The target was a TlpA family protein disulfide reductase from Alphaproteobacteria.

Target sequence: MTYDCTRRAAVIGGLAYMLYAAPLAAASDYDWRPAQLPPGADASFTDRNGRKLSLSTLRGKPVLLNIWATWCAPCVIELPALDRLQRDLKKRLDVVALSVDRSGMPIVRTALRKLSIRHLDAYVDVSGEVVARFKVPSLPATIAISAEGKPLYIRRGRVDWDDPAEREKLRAIFQW

Starting minibinder sequence: VYATMDDPKMTKREKREFFMSNYGNVPGDERRLAREILIDIYEDLAEEARDDGDYRHERAYRIAIEVLREDR

Predicted structure:
């Protein structure tokens, strides 16, 4: 249980590093890193019909929670590729593109329509609860959440979700 | 925590600073596309606000559109 980095530094220094705070020193702010959130971290948001939901209502399938806003250019640019990701992986993964726009569902609905989004649904949190609960440092931010509702990894910044290398990371994270 | 381009309390200068903070590192073609989308969104919202008699928010949306159109 207790790992002493000094005791194993010569042999498994990289392993101890990978086991405790995997890739803190090697990770950039723009790659996946451990979410460091309590298991079962949750937040409320609203669907297109005004129904209040939480991440716990989505258990049973892994969730890719993408936090965005219409005023966030890199967010808007990545949405079409996120839409294709949802299309391609709908049997394995739910992509939840959650807007934090204070103007709420009308602005979100308009943005998704103008971007010709076909597979992502409209979700909004006008309260800022998601940002606070998940300690979102900047937008866009993406959180990988297990089928059991456990936050696994967080990634800040835009991702090319059409890139096979990025999709392979998702396969590894969720163990397909 | 998040300032927004459409906030009626933000001056035009503040809206421009907000835009540059979020768009400054976006490559030119992608930046142009995102700008066009935001302009379309804010035009719809400005029309809705005008139709509702909410001229304060209409003005805020139109100032945001000015900021987006001035970007090169």
């Amino acid at each position: 249980m207790t790992y002493d980095c000094t005791r194993r530094a010569a042999v498994i220094g990289g392993l101890a590093y990978m086991l405790y705070a995997a890739p803190l020193a090697a990770a950039s702010d723009y790659d996946w890193r451990p979410a460091q959130l309590p298991p079962g971290a949750d937040a409320s948001f609203t669907d297109r019909n005004g129904r209040k939901l939480s991440l716990s209502t989505l258990r049973g399938k892994p969730v890719l929670l993408n936090i965005w806003a219409t005023w966030c250019a890199p967010c808007v640019i990545e949405l079409p590729a996120l839409d294709r990701l949802q299309r391609d992986l709908k049997k394995r993964l739910d992509v939840v593109a959650l807007s934090v726009d204070r103007s709420g569902m009308p602005i979100v609905r308009t943005a998704l329509r103008k971007l010709s989004i076909r597979h992502l649904d409209a979700y909004v949190d006008v309260s800022g609860e998601v940002v606070a609960r998940f300690k979102v440092p900047s937008l866009p931010a993406t959180i990988a959440i297990s089928a059991e509702g456990k936050p696994l990894y967080i990634r800040r910044g835009r991702v090319d979700w059409d890139d096979p290398a990025e999709r392979e990371k998702l396969r590894a994270i969720f163990q397909w | 925590v998040y300032a927004t381009m459409d906030d009626p309390k933000m001056t035009k200068r503040e809206k421009r600073e907000f835009f540059m903070s979020n768009y400054g590192n976006v490559p030119g073609d992608e930046r142009r596309l995102a700008r066009e989308i935001l302009i379309d969104i804010y035009e719809d919202l400005a029309e809705e606000a005008r139709d509702d008699g909410d001229y304060r928010h209409e003005r805020a949306y139109r100032i945001a559109i000015e900021v987006l159109r001035e970007d090169r």

All structures and outcomes below were computed, with each design judged at its predicted interface, and none was measured.

The first mutant carried I41L in binder helix 2, where I41 had contacted target T110, A111 and K114. The predicted effect on binding was strongly favorable, and this became the working design. L41 exchanged T110 for target V76, and the binder shifted, bringing its N22 into a hydrogen bond with the target A73 backbone. Leucine branches farther from the backbone than isoleucine, which may have suited this largely nonpolar site.

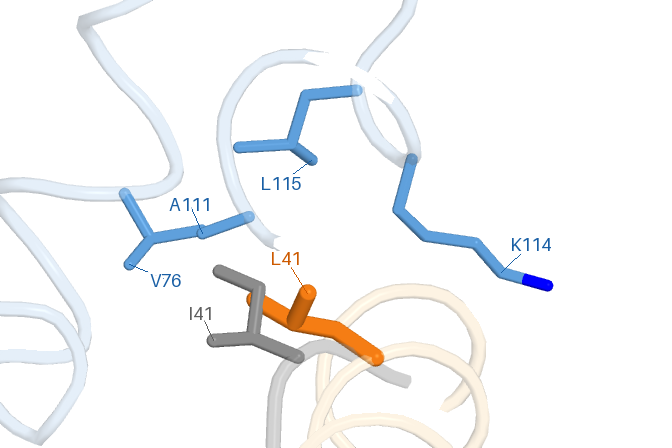
I41L against target V76, A111, K114 and L115, with the old binder overlaid on the new pose (old side chain gray, new orange, target residues blue). Here and below, any dashes link polar atoms that lie close in one sampled model; the text follows the consensus of the predictions, so the two can differ.

The next mutant combined D6Y, in the binder's N-terminal loop, with E30L in helix 2. D6 had formed a salt bridge with target R102, and E30 with target R158. The predicted hold on the target loosened greatly, and both edits were discarded. In a shifted pose, Y6 met target W71 and D101, while L30 only grazed target I77 and R158. Losing the charge pairs was a plausible cause.

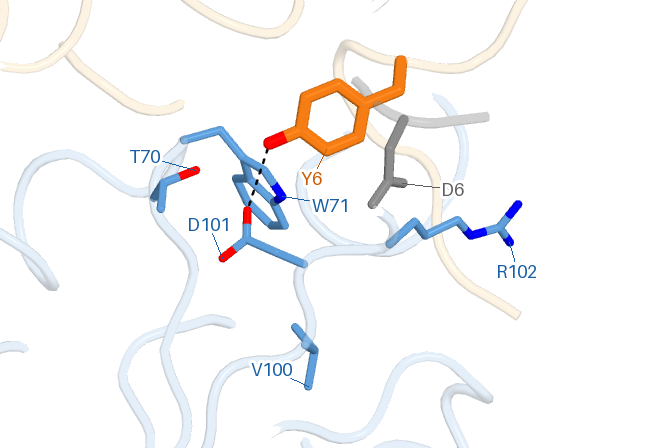
D6Y with target T70, W71, V100, D101 and R102.

T4S and K9D in the N-terminal loop were tested with N22L in helix 1. T4 had touched target W71, K9 had no lasting contact, and N22 had met target C72, P74 and the A73 backbone. The variant was predicted to enhance affinity and became the working design. S4 still touched W71, D9 stayed clear, and L22 lay against W71 and C72. Nonpolar cover for the tryptophan may have helped, although no edit was isolated.

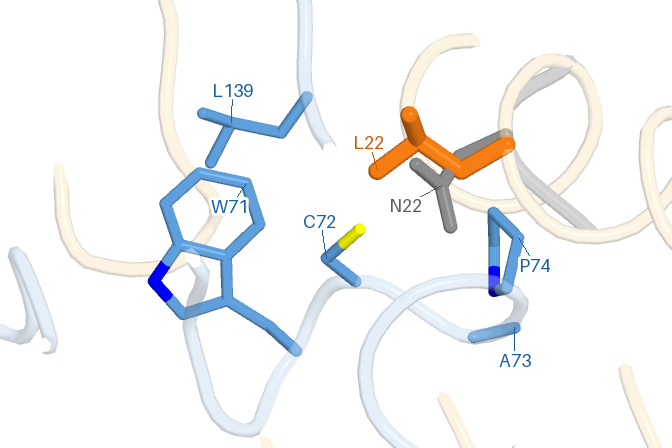
N22L with target W71, C72, A73, P74 and L139.

F19W enlarged a helix 1 residue that had rested on target A73. Relative to the working design, it was predicted to be highly detrimental and was dropped. W19 made no consistent target contact, and the binder sat differently, suggesting that the larger ring did not fit the original arrangement.

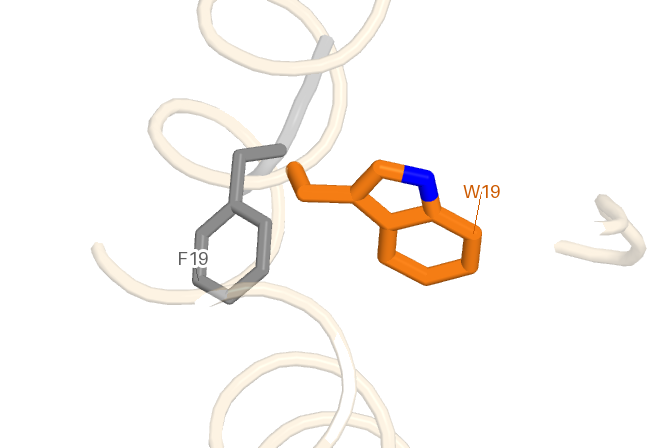
F19W, with the old binder overlaid on the new pose and no target residue near enough to draw.

V26Y, D44Y and H57T were introduced together. Loop residue V26 had touched target A73 and P74, D44 in helix 2 had paired with target K114, and H57 in helix 3 had hydrogen-bonded to target S103. The predicted effect was unfavorable, and none was kept. Y26 contacted target P74, I77 and R158, T57 retained the hydrogen bond, and Y44 met target T110 and K114 without a salt bridge. The contacts did not single out a cause.

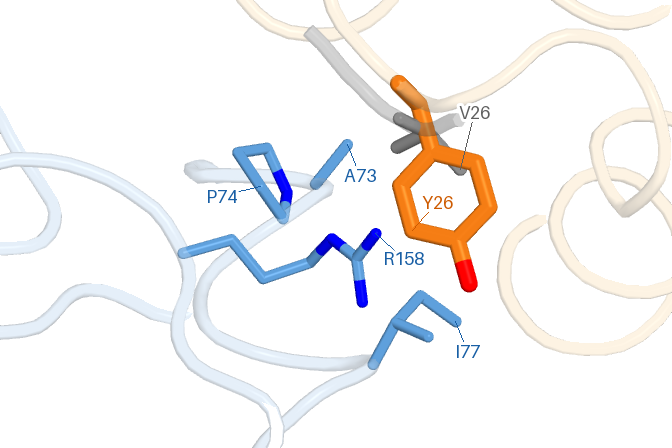
V26Y with target A73, P74, I77 and R158.

D6F alone replaced the aspartate that had engaged target R102 through a salt bridge and a backbone hydrogen bond. The modelled grip on the target loosened, and the edit was rejected. F6 lay against target W71 instead, and binder S4 lost its contact there. An aromatic contact apparently could not replace the polar ones.

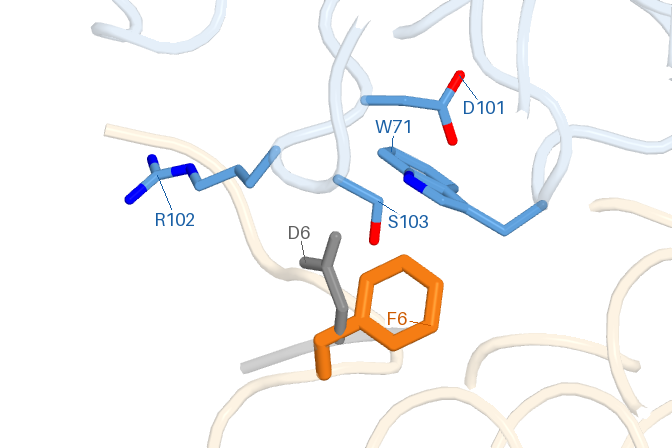
D6F with target W71, D101, R102 and S103.

S4E was paired with L45R. S4 had touched target W71, while L45 in helix 2 had nestled among target T70, I107, T110 and A111. The pair was predicted to reduce affinity sharply and was set aside. No reliable complex emerged, so the new contacts were unknown. Placing a charge against the mostly nonpolar surface around position 45 may have been costly.

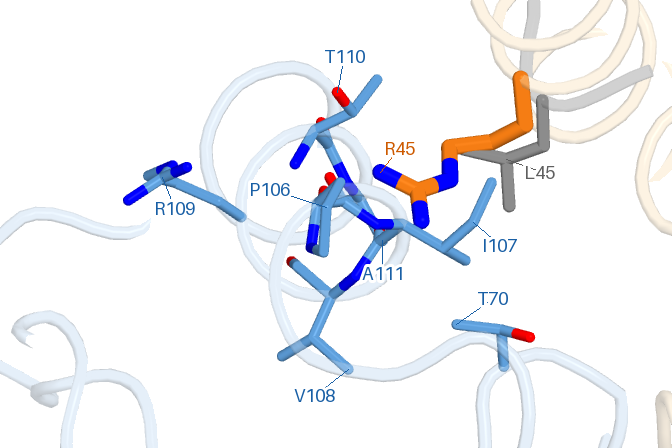
L45R overlaid on the earlier design's pose, with target T70 and P106 through A111.

Another mutant carried F19Y, L22F, A34D and L41N. In that order, the original residues had contacted target A73; W71 and C72; I77; and V76, A111 and K114. The set was expected to be very detrimental to binding and was not retained. The binder could not be placed with confidence. Polar groups at the nonpolar positions 34 and 41 were possible causes, but the four effects could not be separated.

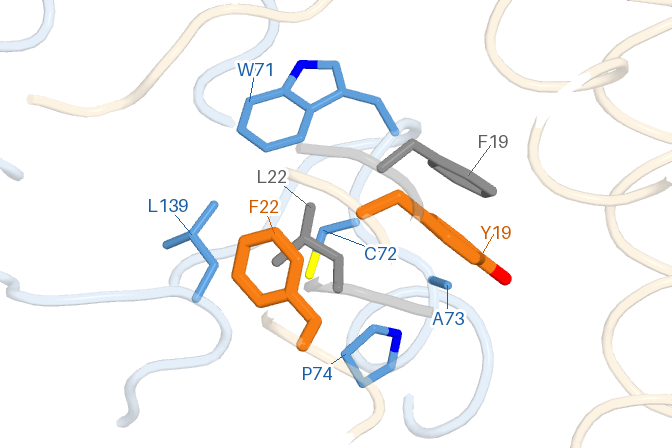
L22F and F19Y overlaid on the earlier design's pose, with target W71, C72, A73, P74 and L139.

M5I, L38F and L41V kept all three positions hydrophobic. Loop residue M5 had touched target W71, L38 in helix 2 had met target A73 and V76, and L41 had contacted target V76, A111 and K114. The prediction was strongly unfavorable, and the edits were abandoned. The binding geometry was again uncertain. Side-chain shape, beyond hydrophobicity, probably mattered at one or more of these sites.

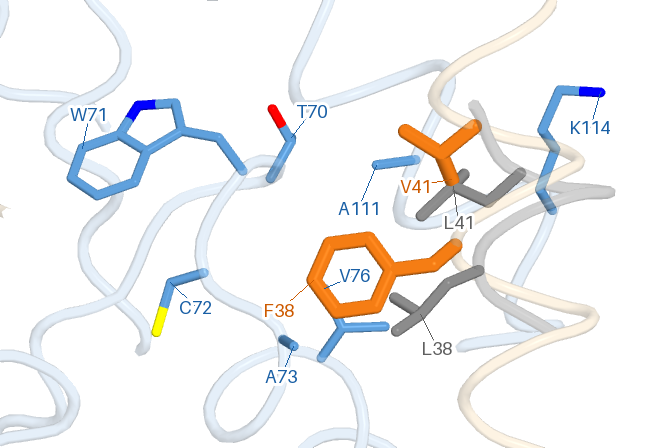
L38F and L41V with target T70, W71, C72, A73, V76, A111 and K114.

Y42R replaced a helix 2 tyrosine that had leaned on target T70 and hydrogen-bonded to its backbone. The predicted hold weakened, so the tyrosine stayed. R42 hydrogen-bonded to both the backbone and side chain of T70, but in a different pose. The ring's packing may have been worth more than the added polar interaction.

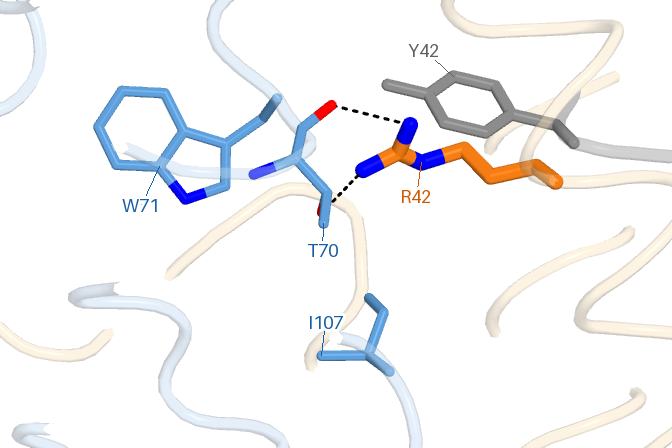
Y42R with target T70, W71 and I107, the old binder overlaid on the new pose.

D6Q and D7L removed adjacent loop acids. D6 had been salt-bridged and hydrogen-bonded to target R102, which D7 had only brushed. The variant had much lower predicted affinity and was discarded. Q6 touched R102 without either bond, L7 met target W71, and binder F19 and Y23 lost target A73. This was consistent with a preference for negative charge near R102.

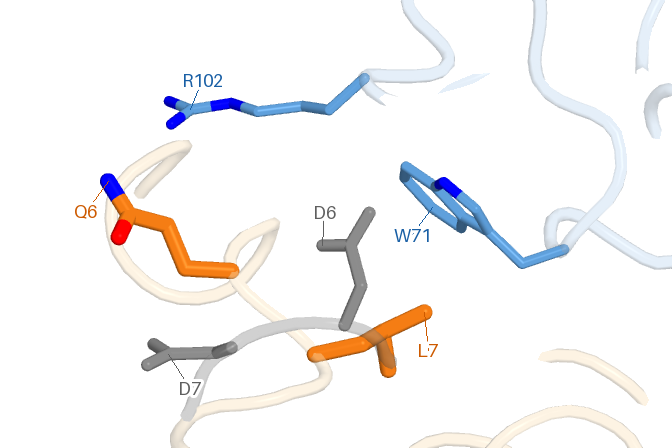
D6Q and D7L with target W71 and R102, the old binder overlaid on the new pose.

A3P, near the N terminus, was combined with N25Q in helix 1. A3 had made only marginal contact with target W71, as had N25 with target P74. The pair was predicted to benefit binding and entered the working design. P3 remained peripheral, whereas Q25 settled against P74 and hydrogen-bonded to the target L139 backbone; binder Y2 also gained target S138. Glutamine's extra reach was a likely contributor, although proline may have steadied the loop.

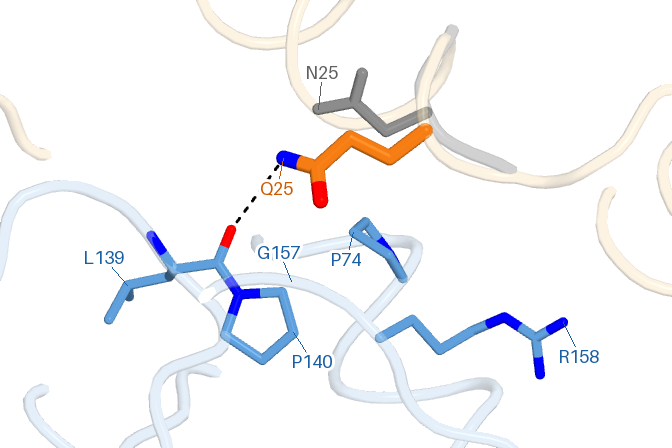
N25Q with target P74, L139, P140, G157 and R158.

L38Y and Y42F altered neighboring turns of helix 2. L38 had contacted target A73, V76 and I77, while Y42 had met target T70 and W71 and hydrogen-bonded to the T70 backbone. The computed effect was markedly unfavorable, and neither was kept. Y38 formed hydrogen bonds to the target backbone at T70, C72 and A73 but lost I77. F42 lacked the tyrosine's hydrogen bond, and binder Q25 lost its bond to target L139. The bulkier residue 38 may have disturbed the surrounding fit.

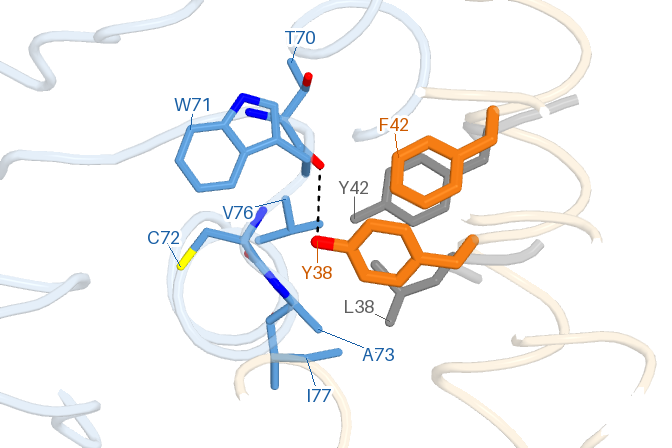
L38Y and Y42F with target T70, W71, C72, A73, V76 and I77.

L41W was tested with Y61S. L41 had sat among target V76, A111 and K114, and Y61 in helix 3 had touched target I107 and hydrogen-bonded to target T70. The predicted hold became far looser, and both edits were rejected. W41 additionally reached target T70, L115 and the A111 backbone, but S61 lost touch with the target, and binder L38 lost target A73. Crowding at 41, the missing ring at 61, or both could have been responsible.

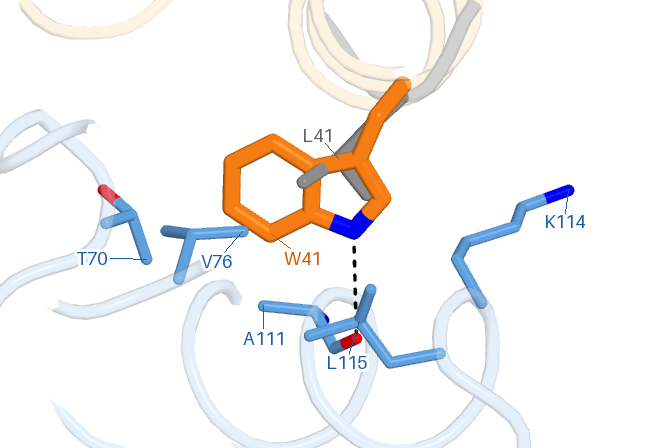
L41W with target T70, V76, A111, K114 and L115, the old binder overlaid on the new pose.

D6E, E48Q, H57A and I63V were made together. D6 had paired with target R102, E48 in helix 2 had contacted target I107 and T110, H57 had met target R102 and S103, and I63 in helix 3 had no stable contact. The variant was predicted to raise affinity and became the working design. E6 gave up the salt bridge and approached the like-charged target D101, but hydrogen-bonded to target W71, S103 and the backbone of R102 and S103. Q48 added a bond to the target P106 backbone, A57 only skimmed S103, and V63 stayed clear. The new hydrogen bonds may have outweighed the losses, though no single edit could be credited.

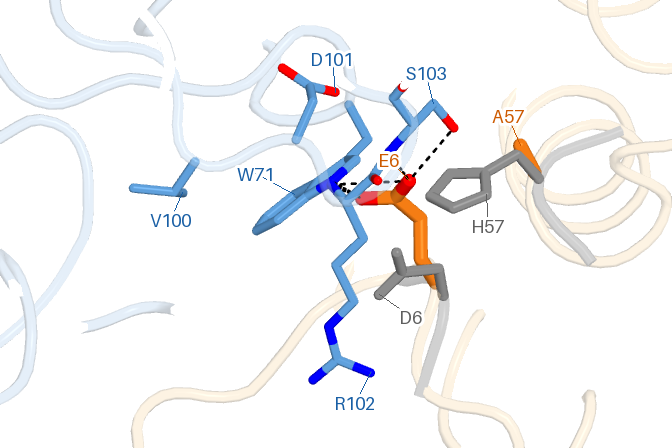
D6E and H57A with target W71, V100, D101, R102 and S103.

D44W was combined with the loop edit D54N. D44 had been salt-bridged to target K114, and D54 hydrogen-bonded to target S103. The pair was predicted to be roughly neutral for binding and was not adopted. W44 lay against K114, and N54 preserved the hydrogen bond. Packing along the lysine may have offset the lost charge pair.

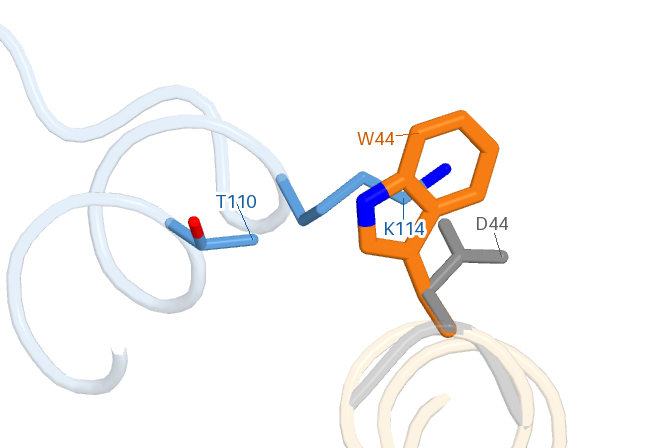
D44W with target T110 and K114, the old binder overlaid on the new pose.

P8D and P27E replaced loop prolines that had only grazed target R102 and R158, respectively. The predicted effect was strongly unfavorable, and both prolines were retained. D8 had no persistent contact, while E27 formed a salt bridge with R102. The contacts did not explain the decline, but the prolines may have been holding the loops in shape.

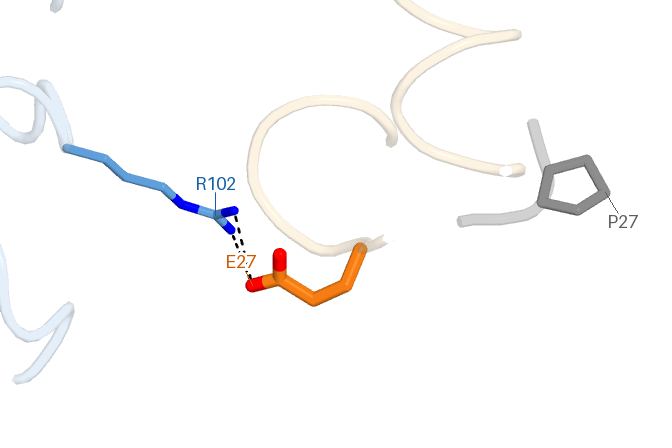
P27E with target R102, the old binder overlaid on the new pose.

The best design overall carried A3P, T4S, D6E, K9D, N22L, N25Q, I41L, E48Q, H57A and I63V. Its interface was confidently modelled, and it was predicted to bind far better than the starting design.

Final sequence: VYPSMEDPDMTKREKREFFMSLYGQVPGDERRLAREILIDLYEDLAEQARDDGDYRAERAYRVAIEVLREDR

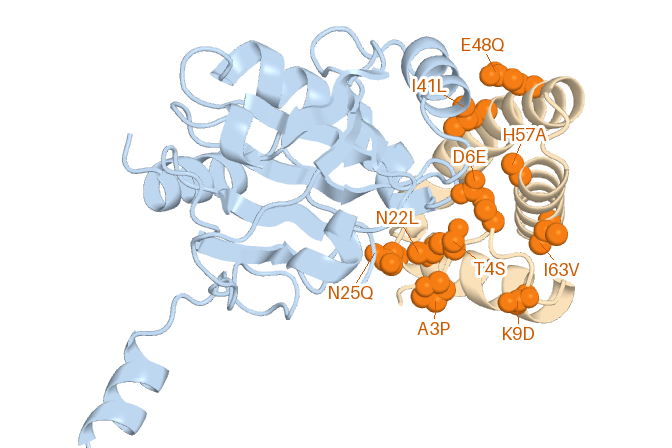
The final complex, with the target pale blue, the binder pale orange and side chains that differ from the start as orange spheres.

The predictions favored a closely fitted nonpolar core on binder helix 2, with L38, L41 and L45 covering target A73, V76, I77, I107 and A111. Leucine at 41 was the only gain traced to a single edit. Binder M5, F18, F19 and L22 covered target W71 to A73, while Y42 and Y61 supplied both ring packing and hydrogen bonds at target T70. Around this core, the favored designs had an acid at 6 near target R102 and S103, glutamines at 25 and 48 reaching the target backbone, and E30 paired with target R158. Binder D40 and D44 paired with target K114, although the charge at 44 appeared replaceable.

The predictions argued against F6, W19 and R42 in the binder, each tested alone. Less certainly, because the edits came in groups, they disfavored aromatic residues at 38 or 41, polar or charged residues at 34, 41 or 45, and replacing the prolines at 8 and 27. Extra contacts did not improve predicted binding when the surrounding fit was lost.